# Shaping an antibody interface against UPF0223 protein UAU_03988

A tyrosine in a loop near the target's N terminus sits where the two antibody chains meet, with a phenylalanine from each resting against it. The target is UPF0223 protein UAU_03988, from Bacilli, and the rest of the site spreads over loops and helices that offer hydrophobic side chains, glutamates and exposed backbone.

Target sequence: MDNYSYPIDPEWSREEMITVINFLNLVEQANESGVETQVFLEGYQKFKQVIRSIGEEKRIGREFEAASGYSLYRTVQAAKKEAKKRLKMN

Starting antibody Fv: VH: EVQLVQSGAEVKKPGASVKVSCKASGYTFTVRVIHWVRQAPGQGLEWIGYINSNIGRTTYARKFQGRVTMTADTSTSTVYMELSSLRSEDTAVYYCARFKFSRGFAFLYWGQGTLVTVSS VL: DVQVTQSPSSLSASVGDRVTITCRSSQSLYDSPRIYFVSWYLHKPGKAPQLLIYEASKLYSGVPDRFSGSGSGTDFTLTISSLQPEDFATYYCQQSNFNQYTFGQGTKVEIK

A model of the two together, with the target as the first chain:
Amino acid sequence: MDNYSYPIDPEWSREEMITVINFLNLVEQANESGVETQVFLEGYQKFKQVIRSIGEEKRIGREFEAASGYSLYRTVQAAKKEAKKRLKMN
Amino acid sequence: EVQLVQSGAEVKKPGASVKVSCKASGYTFTVRVIHWVRQAPGQGLEWIGYINSNIGRTTYARKFQGRVTMTADTSTSTVYMELSSLRSEDTAVYYCARFKFSRGFAFLYWGQGTLVTVSS
Amino acid sequence: DVQVTQSPSSLSASVGDRVTITCRSSQSLYDSPRIYFVSWYLHKPGKAPQLLIYEASKLYSGVPDRFSGSGSGTDFTLTISSLQPEDFATYYCQQSNFNQYTFGQGTKVEIK
């Protein structure tokens, strides 16, 4: 069986899958054109409701960075510290 | 606005190696993830692999495993694809390309292509 | 690896014709929530490939709406509703659901 290109878990429900994918799209957006900080943080809160373990969050972050080049961790840290309405990674 | 500019055409003999460069410029000056795709004359497109220069990770198509090496020079925003033990069937136009995650890993940005000719 | 096979290999059509190209994967690309990372490209000699359709059915920005994509599972289709002279090209499907990305062999569309 070939490895998926996407950091997914086939045990996730459809709703869980959508939530994770939507958040990873926000991470990409923050690293490209930028995203409203509150939209990003709300997406992260929903993501954390699905991905409750720190270990699983780190695994998803590693797989996403391998595929996309964008760091989930650094983007989240920047969002938590951002005073502006808009989050854009350098 | 992202531009991928590749090195010029190469002519090689069987058994040699070729190293093609791909320089990224424009909105983002650092290279992140770059894929390589080739097209032999009269043939379709064929994926070779990618390099993630942020973490130093490469993934190669199984057909090319053992013959291809990808490297990056982040100071010049350039990635390289080296193909060794060349054969005549490696004659092709080689493209570098970049995709977006939110576009389903579709390749949006392509270099202009580099013709590599392998002949005796 | 997942192989994708296009049909037909070539076709001839007139301006205004409806053209359909199919792409079949060697295994199902079903994922919950039914995400199909199938892309369609237009490729003309001397130029880099151009993206037309991504995620099986989504039209890329700036691509004319005469192009459409559909499909699920193993079977995917590119349709050109009214062929134009500039649509003379070779078309490729590509799957990226799995890490060993694969392209179809191409379909050459020739204008009569």

Residues are numbered sequentially along each chain, without an antibody numbering scheme. Every structure and change in binding described here comes from computation, and none has been measured. Each step makes one or more swaps in the running best and is compared with it.

## The heavy-chain loops at the target's helices

Step 1, heavy-chain Asn54Ser, is predicted to stabilize the complex. The asparagine, in CDR-H2, hydrogen bonds to the backbone of target Gly69. Serine keeps that bond and also nestles against the glycine, perhaps because a shorter polar side chain allows a closer approach. Elsewhere, heavy-chain Arg32 gains a hydrogen bond to the backbone of target Asn90, and heavy-chain Lys100 settles against target Glu28. This variant becomes the running best.

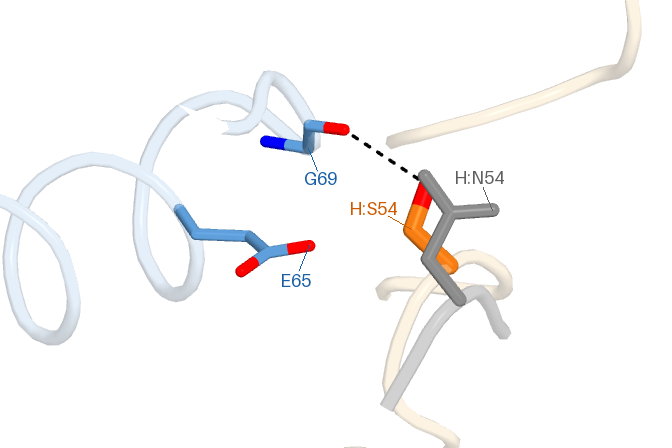
Heavy-chain Asn54Ser, with the old side chain in gray, the new one in orange, and target Glu65 and Gly69 in blue. Each close-up shows one of several predicted models, with close polar atoms joined by dashes; the discussion ignores those that don't recur across predictions.

Step 2 pairs heavy-chain Phe99Met with Phe101Ala, and is computed to be strongly unfavorable. These CDR-H3 rings have different roles: Phe99 only grazes target Ala67 and Ser68, whereas Phe101 lies against target Ile21, Leu24, Asn25 and Phe64 while its backbone hydrogen bonds to target Glu28. The variant cannot be placed reliably on the target and is dropped. Uncovering that largely hydrophobic patch is a plausible cause, although this step cannot separate the two swaps.

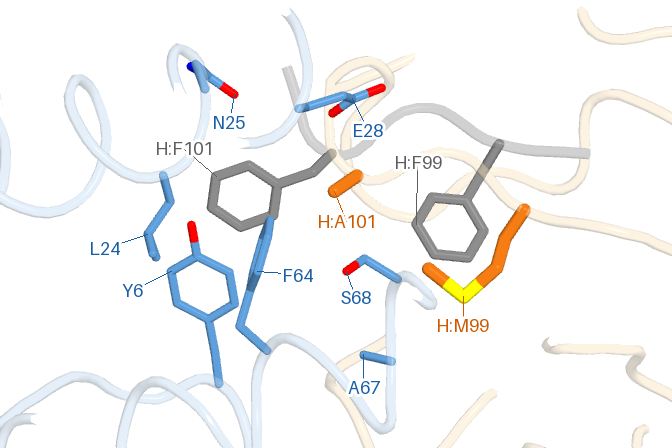
Heavy-chain Phe99Met and Phe101Ala, with target residues including Leu24, Asn25, Phe64, Ala67 and Ser68.

In step 3, heavy-chain Asn52His is predicted to destabilize the complex severely. This CDR-H2 asparagine hydrogen bonds to the backbone of target Glu65 and Ala66, and with histidine no dependable binding arrangement emerges. Backbone groups in a helix have little freedom to adjust, so a bulkier ring may be unable to reproduce the amide's geometry. Asparagine stays.

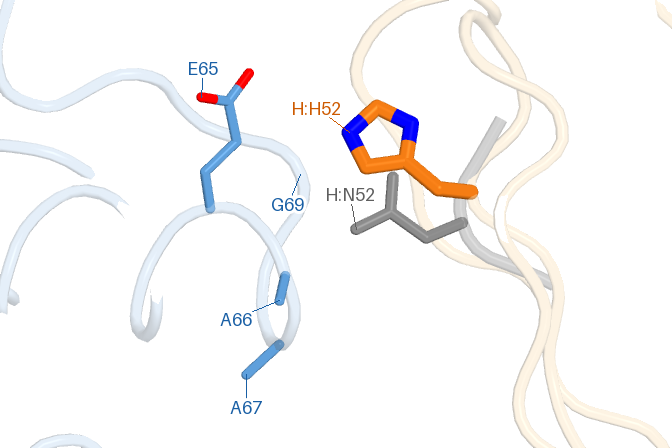
Heavy-chain Asn52His beside target Glu65, Ala66, Ala67 and Gly69.

Heavy-chain Phe101Gly, step 4, is computed to be highly unfavorable. Glycine removes the whole side chain that covered target Ile21, Leu24, Asn25 and Phe64, and the antibody's placement becomes uncertain. Changing this position alone is therefore enough for a large predicted loss, probably through lost hydrophobic burial and perhaps a looser CDR-H3. The running best keeps its phenylalanine.

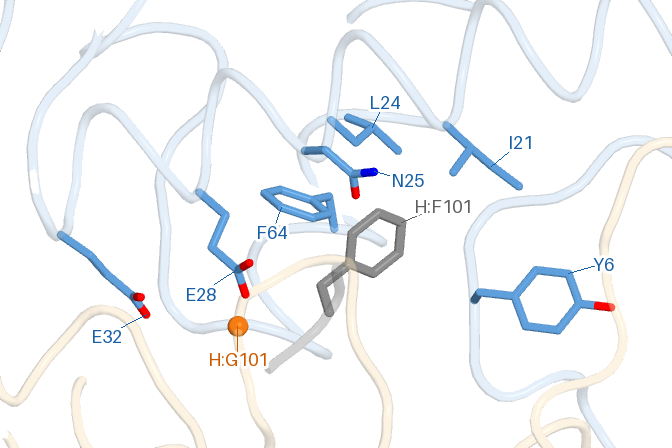
Heavy-chain Phe101Gly, overlaid on the earlier design's pose, with target residues including Ile21, Leu24, Asn25 and Phe64.

## Around the target's N-terminal segment

Step 5 combines light-chain Pro33Gly and Asn99Thr, which together are predicted to stabilize the complex. In CDR-L1, proline rests on target Arg14 and Met17; glycine gives up that packing and makes a backbone hydrogen bond to Arg14. In CDR-L3, threonine preserves the backbone-to-backbone bond with target Asn3 and trades the asparagine's packing there for hydrogen bonds to the backbone of target Asn3 and Tyr4. Either set of new polar contacts could account for the gain, and both swaps are carried forward.

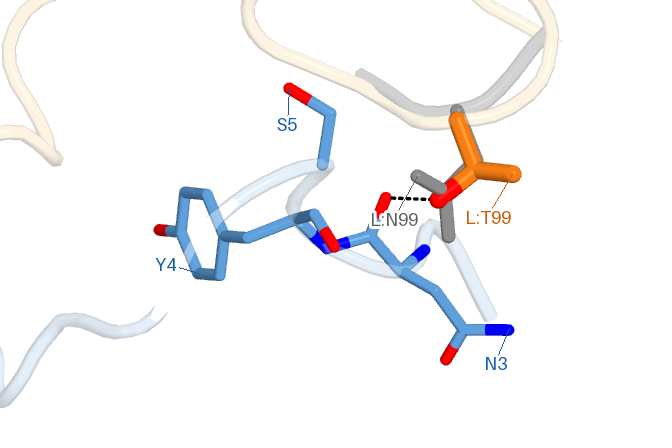
Light-chain Asn99Thr alongside target Asn3, Tyr4 and Ser5.

Step 6 makes heavy-chain Phe105Tyr, a swap computed to be very unfavorable. The CDR-H3 phenylalanine fits against target Ser5, Tyr6 and Ala67, while the tyrosine variant yields no trustworthy model of the complex and is set aside. The only addition is a hydroxyl, which may find neither room nor a hydrogen-bond partner. Even a conservative swap can be costly where a ring is closely surrounded.

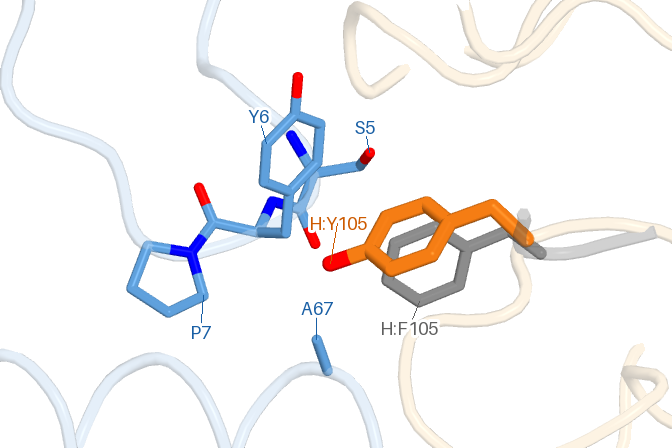
Heavy-chain Phe105Tyr, overlaid on the earlier design's pose, near target Ser5, Tyr6, Pro7 and Ala67.

Light-chain Asp31Phe, in step 7, is predicted to destabilize the complex. The CDR-L1 aspartate touches target Tyr4, and phenylalanine extends that contact to target Ile8 and Met17. Heavy-chain Arg32 and light-chain Ser32 also gain hydrogen bonds to the backbone of target Gly69 and Trp12, respectively. These added contacts do not explain the loss, and aspartate is retained.

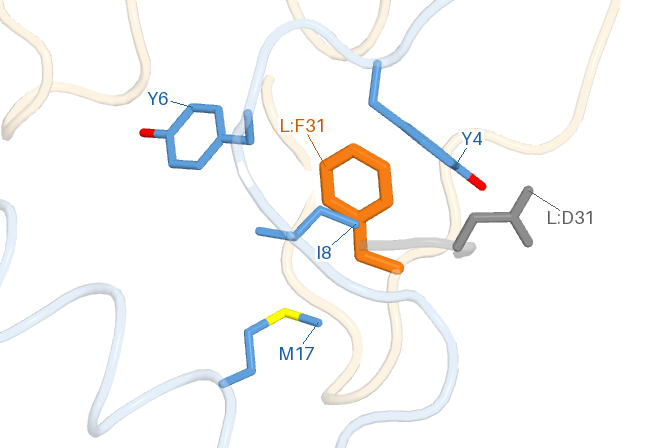
Light-chain Asp31Phe among target Tyr4, Tyr6, Ile8 and Met17.

For step 8, heavy-chain Tyr50Arg accompanies light-chain Phe98Met, and the pair is computed to be unfavorable. Either residue at heavy-chain position 50 merely brushes target Ala66. In CDR-L3, phenylalanine lies on target Asp2 and Tyr4, whereas methionine meets target Tyr6. Light-chain Thr99 loses its backbone pairing with target Asn3, and heavy-chain Phe105 leaves target Ser5. A looser hold on this segment may outweigh a new bond from light-chain Ser32 to target Trp12 and the relief of a nearby like-charge contact. Neither swap can be blamed alone, and neither is kept.

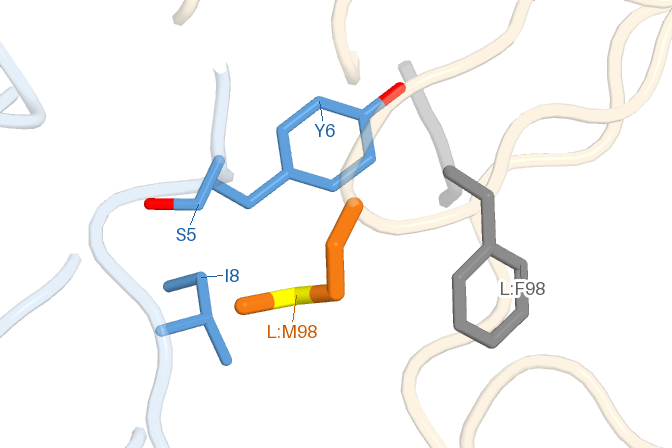
Light-chain Phe98Met, with the old binder overlaid on the new pose, near target Ser5, Tyr6 and Ile8.

## CDR-H3 and the helical face

Step 9, heavy-chain Phe101Lys, is predicted to destabilize the complex greatly. Lysine could in principle pair with nearby target Glu28 or Glu32, but the ring's contacts with target Ile21, Leu24, Asn25 and Phe64 give way to a complex too uncertain to interpret. Taken with the alanine and glycine variants, this suggests that the patch needs a broad nonpolar surface, which a slender charged chain cannot supply. The running best is unchanged.

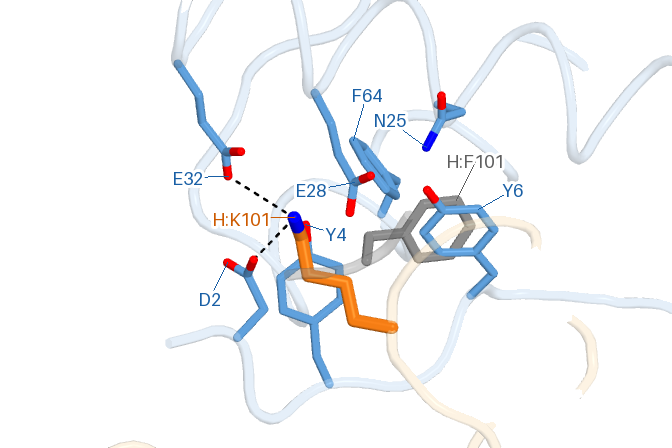
Heavy-chain Phe101Lys with target residues including Asn25, Glu28, Glu32 and Phe64.

## CDR-L1 and the margins of the site

In step 10, light-chain Ser32Arg is computed to be roughly neutral. Serine makes only glancing contact with target Met17, while arginine reaches the backbone of target Pro10 and Trp12 and hydrogen bonds there. Meanwhile light-chain Gly33 loses its backbone bond to target Arg14, so gain and loss may cancel. Serine remains.

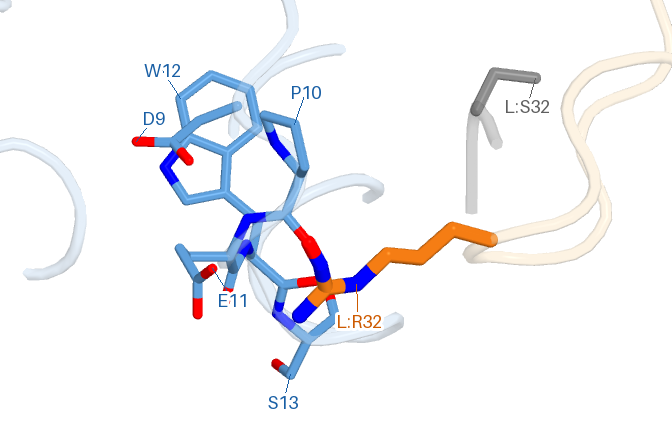
Light-chain Ser32Arg, with the old binder overlaid on the new pose, beside target Asp9 through Ser13.

Light-chain Gln27Lys, step 11, leaves the predicted stability about where it was. A hydrogen bond from this CDR-L1 position to target Asp2 becomes a salt bridge. Charged groups must shed water to pair, which may be why the bridge offers no clear advantage. The swap is not carried forward.

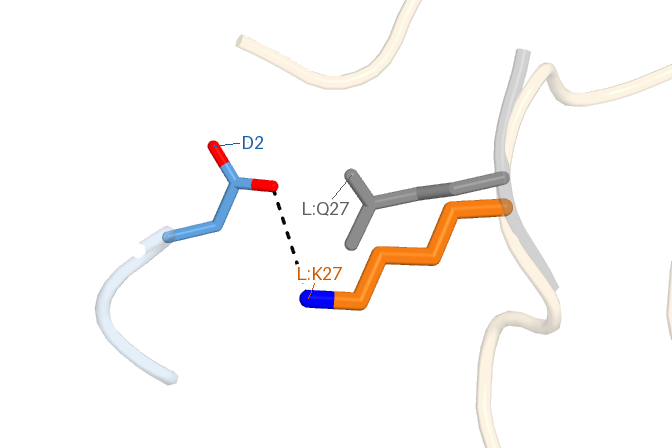
Light-chain Gln27Lys next to target Asp2.

Step 12 introduces light-chain Ile35Leu, which is computed to be favorable. Isoleucine at this CDR-L1 position only skims target Tyr6, Met17 and Ile21, whereas leucine packs against the latter two. Moving the branch one carbon farther from the backbone seems to fit this hydrophobic helix surface better. Heavy-chain Arg32 also gains a bond to the backbone of target Gly69, while light-chain Asn97 loses a backbone bond to target Ser5. Leucine joins the running best.

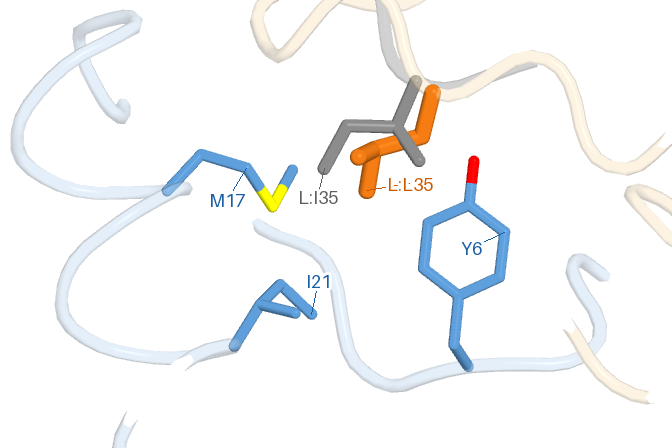
Light-chain Ile35Leu with target Tyr6, Met17 and Ile21.

With heavy-chain Phe99Ile in step 13, the complex is predicted to be about as stable as before. Phenylalanine's faint contact with target Ala67 and Ser68 becomes a faint contact with Ala67 alone. Other changes appear to balance: heavy-chain Lys100 gains a salt bridge to target Glu28, for example, while light-chain Phe98 and Thr99 lose backbone bonds to target Ser5. Phenylalanine is kept, but this tolerance supports heavy-chain position 101 as the main source of the loss in step 2.

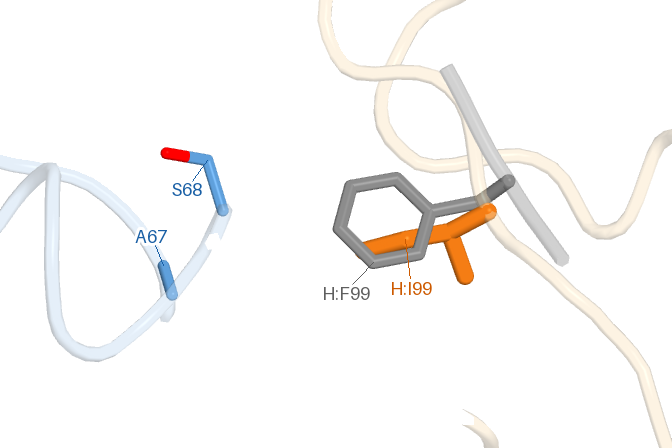
Heavy-chain Phe99Ile near target Ala67 and Ser68.

## Opposite target Arg14 and Met17

Step 14, light-chain Gly33Ile, is predicted to destabilize the complex. Isoleucine retains the backbone bond to target Arg14 and adds packing against Arg14 and Met17. However, light-chain Asp31 and Asn97 lose hydrogen bonds to target Tyr6, and heavy-chain Phe101 exchanges contact with target Ile21 for Tyr6. Despite some gains elsewhere, the added bulk may shift the interface into a poorer fit, and glycine stays.

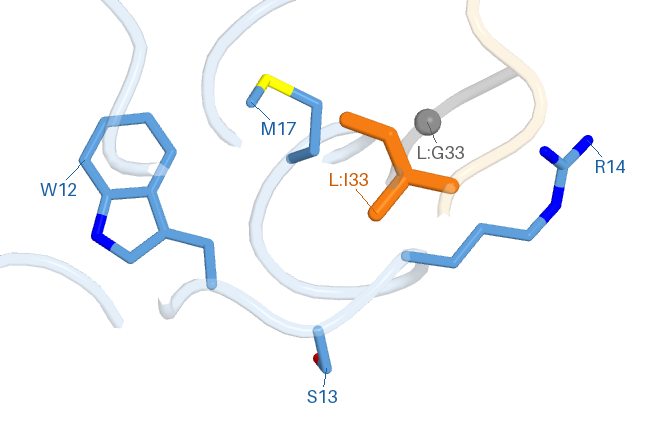
Light-chain Gly33Ile beside target Trp12, Ser13, Arg14 and Met17.

Light-chain Ser32Gly and Gly33Arg, made together in step 15, are computed to be unfavorable. Removing the serine side chain removes its bond to the backbone of target Trp12 and leaves no lasting contact. Arginine hydrogen bonds to the backbone of target Asp9, Pro10 and Trp12, keeps the bond to target Arg14 and leans on target Met17. The contacts alone do not account for the decline, and the pair is discarded.

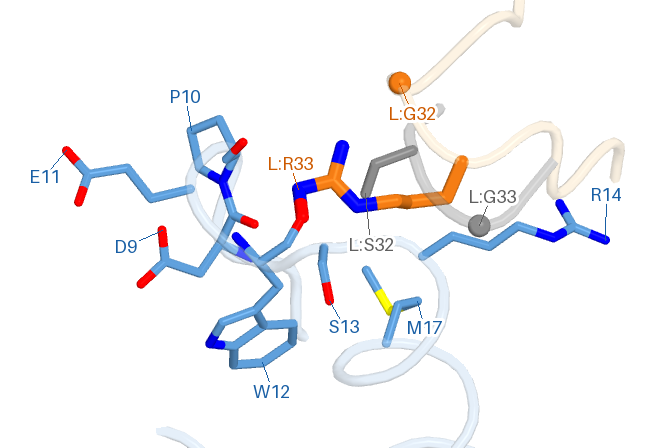
Light-chain Ser32Gly and Gly33Arg with target Asp9 through Arg14 and Met17.

In step 16, light-chain Gly33Arg on its own is predicted to destabilize the complex. Arginine rests on target Met17, but the backbone bond to target Arg14 disappears and light-chain Leu35 loses contact with target Ile21. Proline, isoleucine and arginine all reach Met17, yet each comparison favors the glycine design, suggesting that small size or backbone freedom matters more here. The swap is not kept.

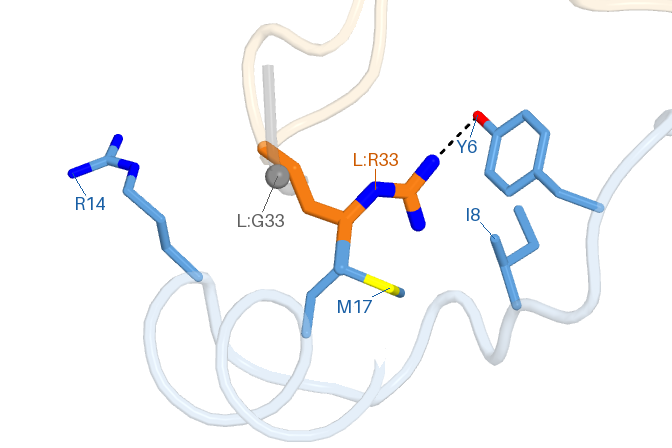
Light-chain Gly33Arg near target Tyr6, Ile8, Arg14 and Met17.

## The whole interface

The overall best is the design from step 12, carrying heavy-chain Asn54Ser and light-chain Pro33Gly, Ile35Leu and Asn99Thr. It is computed to be far more favorable than the start, with moderate confidence in the modelled interface.

Final design: VH: EVQLVQSGAEVKKPGASVKVSCKASGYTFTVRVIHWVRQAPGQGLEWIGYINSSIGRTTYARKFQGRVTMTADTSTSTVYMELSSLRSEDTAVYYCARFKFSRGFAFLYWGQGTLVTVSS VL: DVQVTQSPSSLSASVGDRVTITCRSSQSLYDSGRLYFVSWYLHKPGKAPQLLIYEASKLYSGVPDRFSGSGSGTDFTLTISSLQPEDFATYYCQQSNFTQYTFGQGTKVEIK

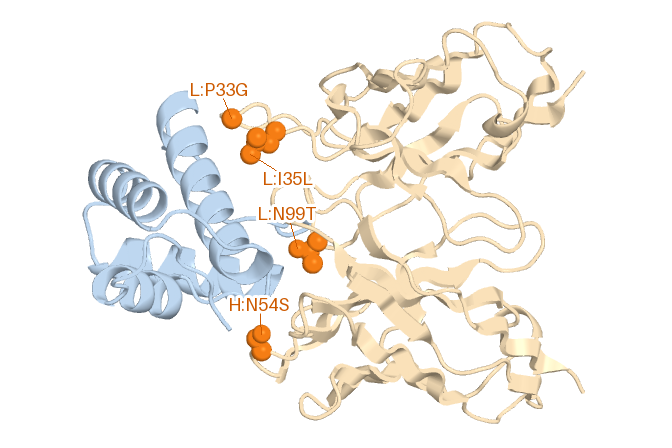
The whole final complex, with the target in pale blue, the antibody in pale orange and side chains that differ from the start as orange spheres.

Against this target, the predictions favor a heavy chain built around Phe101 on the hydrophobic patch at target Ile21, Leu24 and Phe64, Phe105 beside target Tyr6, and the compact amide of Asn52 at the backbone of target Glu65 and Ala66. A small polar serine suits heavy-chain position 54, while heavy-chain Arg98 and Lys100 complement target Glu32 in the model.

In the light chain, they favor Leu35 against target Met17 and Ile21, and Gly33 together with Thr99, in a CDR-L3 that pairs with the backbone of target Asn3 through Ser5. The swaps tried singly at light-chain positions 27 and 32 and heavy-chain position 99 make little predicted difference. The predictions argue against removing or charging the side chain at heavy-chain position 101, adding a hydroxyl at 105 or a ring at 52, and placing bulky residues at light-chain positions 31 and 33, even when they make more contacts.